A nanobody against a MaoC-like domain from Bacillales

The site on this MaoC-like domain-containing protein from Bacillales posed a mixed chemical problem. Nonpolar and aromatic side chains lay beside a strand edge and a loop with exposed peptide groups, so a binder had to cover greasy surface while still giving that backbone hydrogen-bond partners. All structures and binding outcomes here were computed from models, and none was measured.

Target sequence: MMIMGFIGQAIGVWFHPDQLLRFSVRFQAMTRPGESITIKGTVIGETDDTWKCQAFAVNEEGETKVSALFEVKKA

Starting nanobody sequence: QVQLQESGGGLVQPGGSLRLSCAASGTISSINGIGWYRQAPGKERELVASINTYGPTLYAESVEGRFTISRDNVKNTLYLQMNSLKPEDTAMYYCRDNTRGSWGQGTQVTVSS

Residues are numbered sequentially along each chain, not by an antibody scheme. In the starting model, the nanobody's CDR2 ran along the target strand at G41 and V43, and its framework L47 rested on target F15 and W51. Every swap was in the binder, and each design was built from the best design so far and compared with it.

Design 1. P56D replaced a CDR2 proline that lay against target A10, W14 and I39 and hydrogen-bonded through its backbone to W14. The predicted effect was negative. The aspartate kept the W14 and I39 contacts and added a hydrogen bond to the I39 backbone, but lost A10. Here the extra bond perhaps did not repay the cost of putting a charge against nonpolar surface.

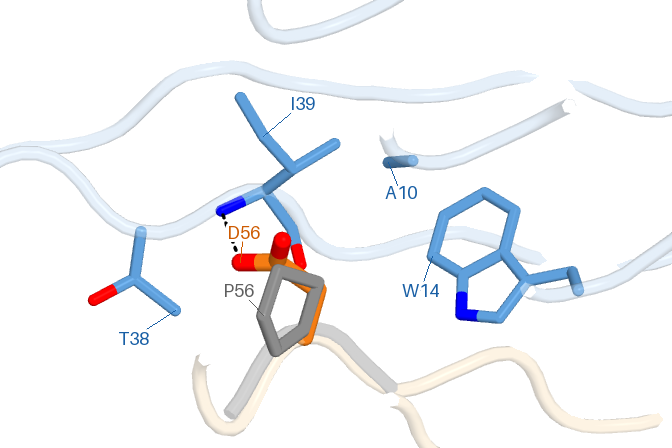
P56D near target A10, W14 and I39, with the old side chain gray, the new one orange and target residues blue. Each close-up shows one of several predicted models, with close polar atoms joined by dashes; the text follows the consensus of the predictions, so the two can differ.

Design 2. R96K+N98D altered CDR3, where R96 grazed target A75 and N98 hydrogen-bonded to the backbone of target W14. The pair was predicted to weaken binding greatly, and no reliable pose emerged. Aspartate lacks asparagine's side-chain hydrogen-bond donor and might have faced a carbonyl it could not satisfy, although the lysine could also have contributed.

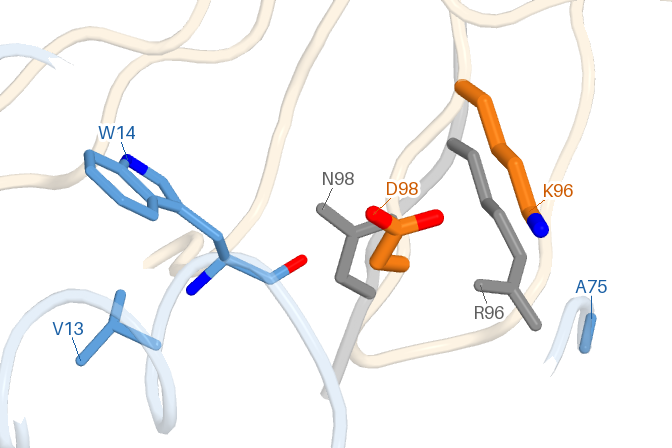
R96K+N98D with target V13, W14 and A75.

Design 3. G33R+N52W enlarged two residues beside target V13: G33 in CDR1 only brushed it, while N52 in CDR2 leaned on it. This was a far poorer predicted binder. The model could not place it with confidence, possibly because one or both large side chains had no room.

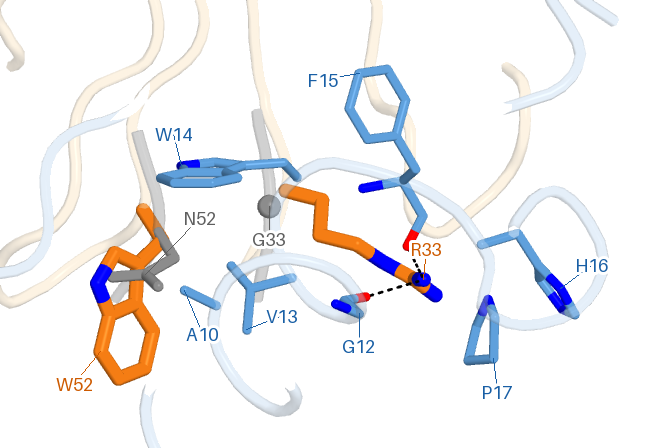
G33R+N52W beside target A10 and the stretch from G12 to P17.

Design 4. L58Y changed the CDR2 leucine nestled among target W14, F15, G41, T42 and V43. The swap was expected to hurt badly. With no trustworthy pose to inspect, my inference was that this enclosed spot suited a branched aliphatic side chain better than a long, rigid ring tipped with a hydroxyl.

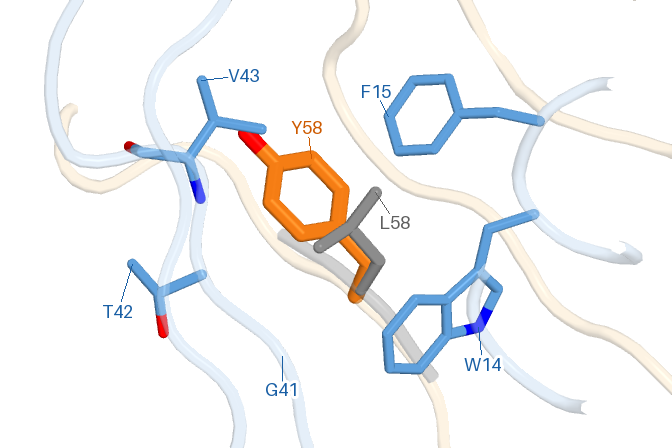
L58Y overlaid on the earlier complex, among target W14, F15, G41, T42 and V43.

Design 5. T57E changed a CDR2 residue whose backbone paired with that of target G41. The result was inferior by the computed score. Glutamate kept the pairing, as a main-chain bond would allow. Elsewhere, binder Y37 reached target W51 and binder L58 let go of target T42, a trade that did not clearly explain the loss.

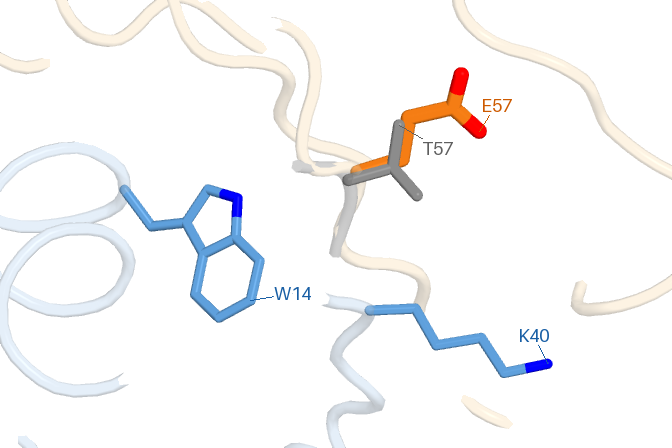
T57E near target W14 and K40.

Design 6. R96V+N98D revisited the arginine at the fringe of target A75 and the asparagine bonded to the target W14 backbone. The predicted effect was strongly negative, again without a dependable pose. Suspicion fell on N98D, shared with design 2, but both designs had also removed the arginine.

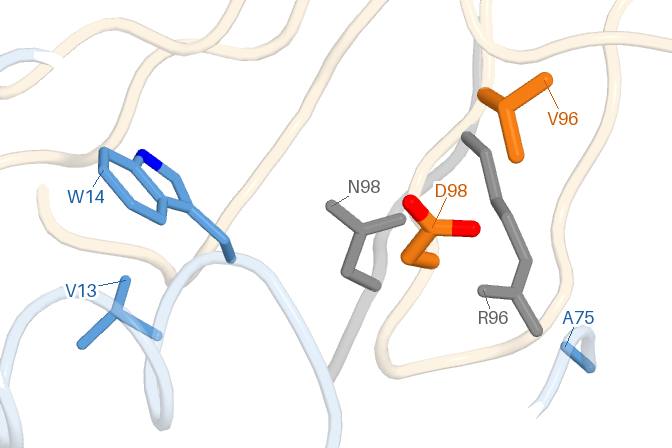
R96V+N98D with target V13, W14 and A75.

Design 7. S50N+L58F+Y59L made three swaps in CDR2. S50 had lightly touched target W14, L58 had sat between W14, F15 and the strand, and the Y59 backbone had paired with target G41 and V43. Binding was predicted to weaken sharply, and the placement was uncertain. A second unfavorable design with a ring at 58 fitted the idea of limited space, though the other swaps could not be cleared.

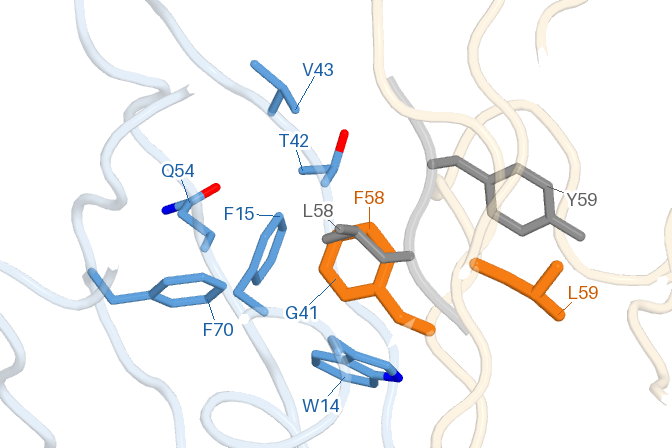
L58F and Y59L with target residues including W14, F15, V43 and F70.

Design 8. P56D+T57E combined two earlier swaps, replacing the proline on target A10, W14 and I39 and the threonine paired with target G41. Together they gave a better predicted binder, which became the best design so far. D56 held W14 and I39, and E57 kept the strand pairing. Binder G33 gained a backbone bond to target V13, while binder Y37 and L47 picked up target W51 and V43. Binder L58 and E64 stopped packing on target T42, and binder E61 left I44. Since each swap alone had been unfavorable, the pair may have let the nanobody settle a little differently.

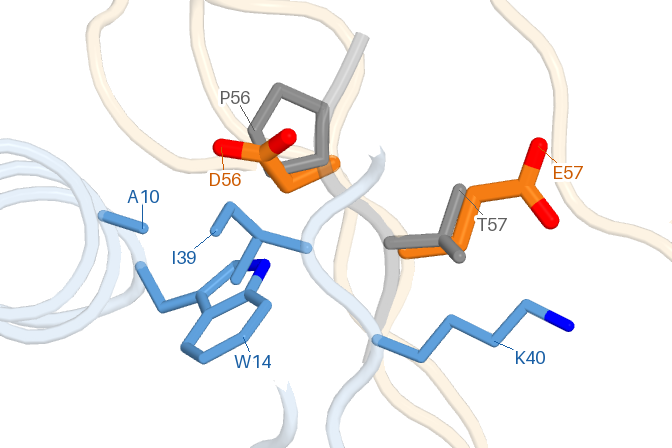
P56D+T57E with target A10, W14, I39 and K40.

Design 9. N32F replaced a CDR1 asparagine that now rested on target V13. It was far inferior by the computed score and yielded no convincing pose. Phenylalanine beside valine looked chemically reasonable, but the ring may have crowded the contact or distorted CDR1.

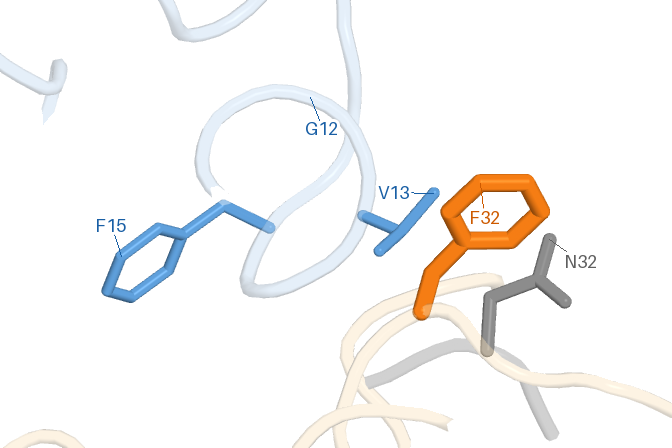
N32F overlaid on the earlier complex, near target G12, V13 and F15.

Design 10. R96K was tried alone, with the CDR3 arginine now just reaching target Q19. It was expected to hurt. Lysine made no lasting target contact, and although binder D56 gained a bond to the target I39 backbone, binder S50 lost its bond to W14 and binder N98 lost F15 and H16. Charge was unchanged, so arginine's reach or broad guanidinium group probably helped hold CDR3 in place.

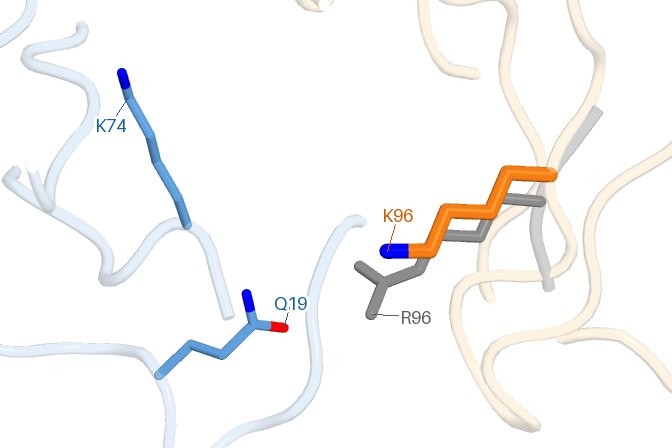
R96K near target Q19 and K74.

Design 11. E57Y+Y59G changed two strand-pairing residues, E57 opposite target G41 and Y59 opposite G41 and V43. The predicted effect was negative and large. Those backbone bonds survived, and Y57 even added one to target I39, but binder L47 lost target F15 and V43 and binder G33 lost its bond to V13. Strand pairing alone seemed insufficient. Glycine may have loosened the strand, or the new tyrosine may have shifted it.

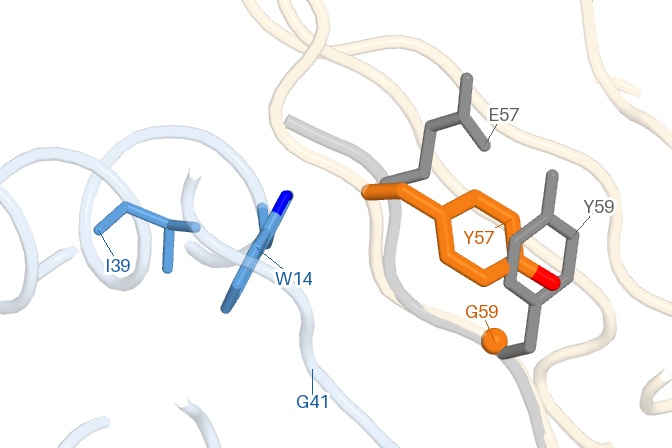
E57Y+Y59G along target W14, I39 and G41.

Design 12. S29V+I31R+G101N changed two CDR1 residues and one in CDR3, none in regular contact with the target. This was a much poorer predicted binder. The new side chains also stayed clear of the target, yet binder N32 and G33 lost target V13 and binder S50 lost its W14 bond, despite gains along the target strand. An indirect change in loop shape seemed plausible.

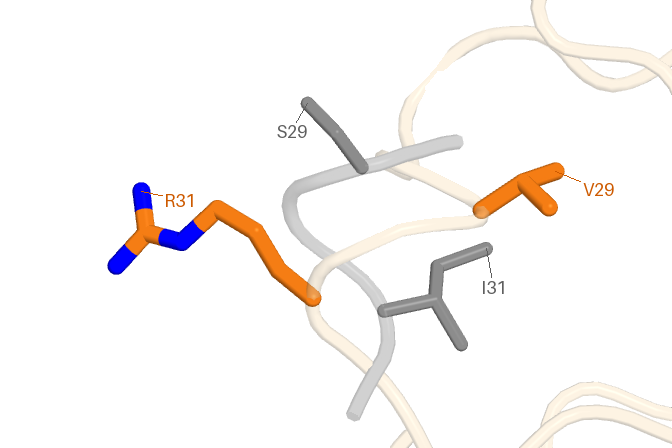
S29V and I31R, with the old binder overlaid on the new pose and no target residue near enough to draw.

Design 13. I31R+I34M+G101N likewise changed two CDR1 residues and one in CDR3 that had no persistent target contact. The combination was predicted to strengthen binding and became the best design so far. R31 and M34 stayed off the target, and N101 just brushed H16. Binder R96 now hydrogen-bonded to target Q19, and binder S50 packed on F15. These gains perhaps outweighed lost contacts with target V13 and V43 and the approach of binder E44 to the like-charged target E46.

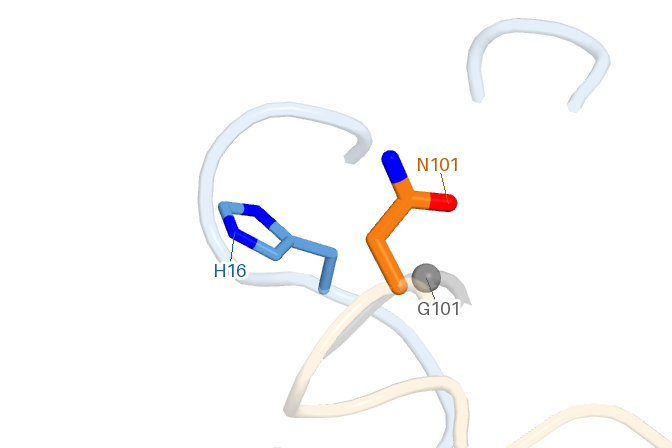
G101N beside target H16.

Design 14. S29V alone replaced a CDR1 serine that lay away from the target. It was expected to help and was carried forward. Valine made no steady contact either, so the interface did not explain the gain. This design differed from design 12 only by I34M, yet fared far better. Methionine at 34 therefore mattered in this background, possibly by changing the packing beneath CDR1.

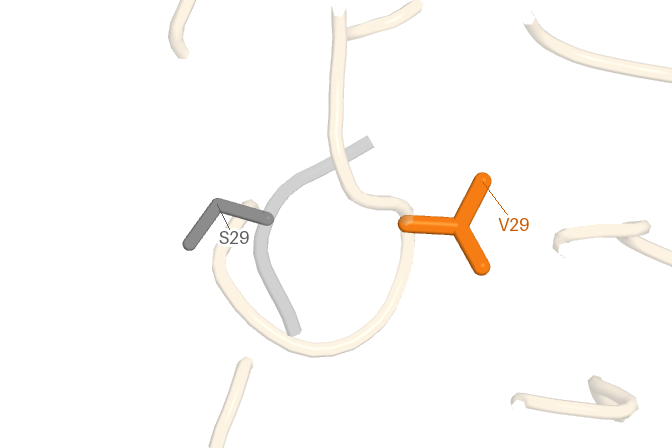
S29V, with the old binder overlaid on the new pose and no target residue near enough to draw.

Design 15. D56N+N98M replaced the CDR2 aspartate on target W14 and I39 and the CDR3 asparagine that now touched F15 and hydrogen-bonded to the backbones of W14 and H16. Predicted binding weakened substantially. N56 kept the aspartate's contacts, whereas M98 retained only F15. Binder R45 also lost its bond to target A75. The missing bonds at 98 were the likelier cause, though neither swap was tried alone.

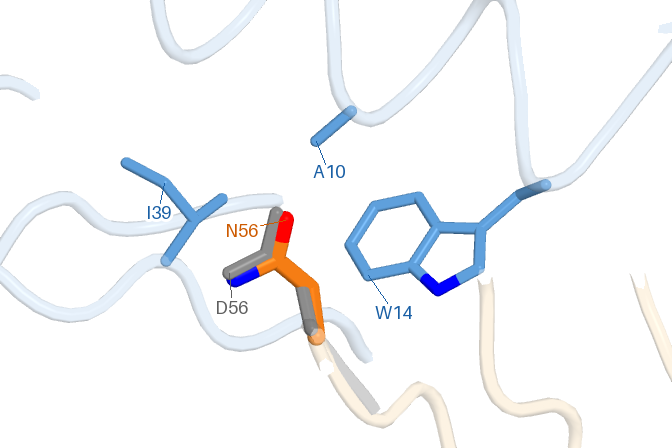
D56N with target A10, W14 and I39.

Design 16. T53E+R96K changed a CDR2 threonine that skimmed target V13 and the arginine bonded to target Q19. The predicted effect was negative. E53 still only skimmed V13, K96 merely grazed Q19 and A75, and binder R45 and W103 both lost A75. This agreed with design 10 in suggesting that lysine was a poor substitute, while the share due to T53E remained unknown.

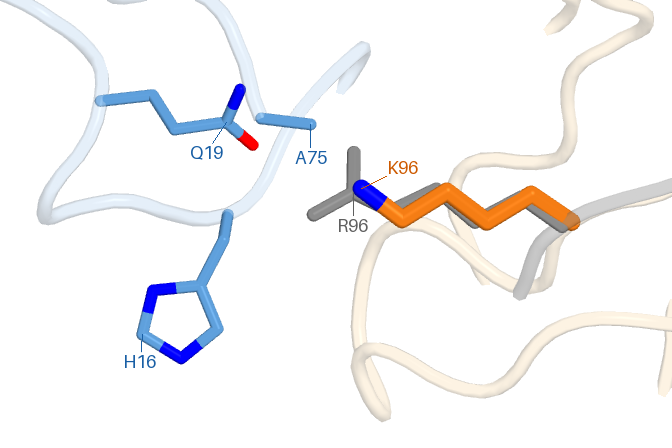
R96K near target H16, Q19 and A75.

The best overall was design 14, carrying S29V+I31R+I34M+P56D+T57E+G101N. It was a far better predicted binder than the start, with a confidently modelled interface.

Final nanobody sequence: QVQLQESGGGLVQPGGSLRLSCAASGTIVSRNGMGWYRQAPGKERELVASINTYGDELYAESVEGRFTISRDNVKNTLYLQMNSLKPEDTAMYYCRDNTRNSWGQGTQVTVSS

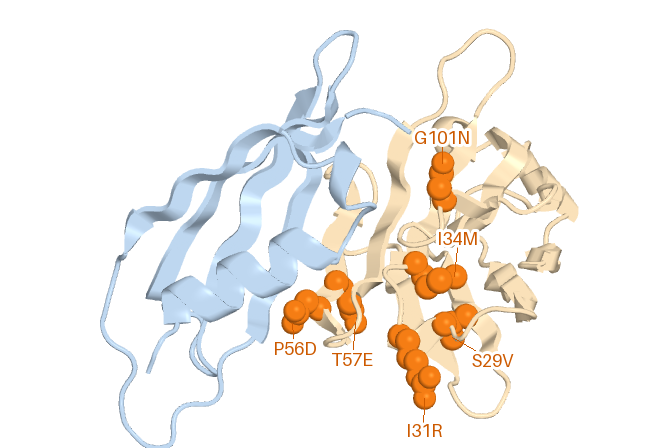
The final complex, with the target pale blue, the binder pale orange and side chains that differ from the start as orange spheres.

The predictions favored a binder that paired its backbone at 57, 59 and 61 with target G41 and V43 while covering the neighboring nonpolar surface. Leucine suited 58, against target W14, F15 and F70, and binder Y37 and L47 covered target W51. Small polar residues served the target backbone, with S50 bonding to W14, N52 to A10, and N98 to W14 and H16. Arginine was preferred at 96, facing target Q19. At the rim, binder Y54 lay on target Q9, A10 and V13, and binder E44 formed a salt bridge with target K74, though neither was varied.

The models also favored D56 and E57 as a pair, and M34 alongside V29, R31 and N101. They argued against aromatic rings at 32 or 58 and lysine at 96. Less certainly, because these swaps came only in combination, they discouraged bulk at 33 and 52, glycine at 59, and giving up the asparagine at 98.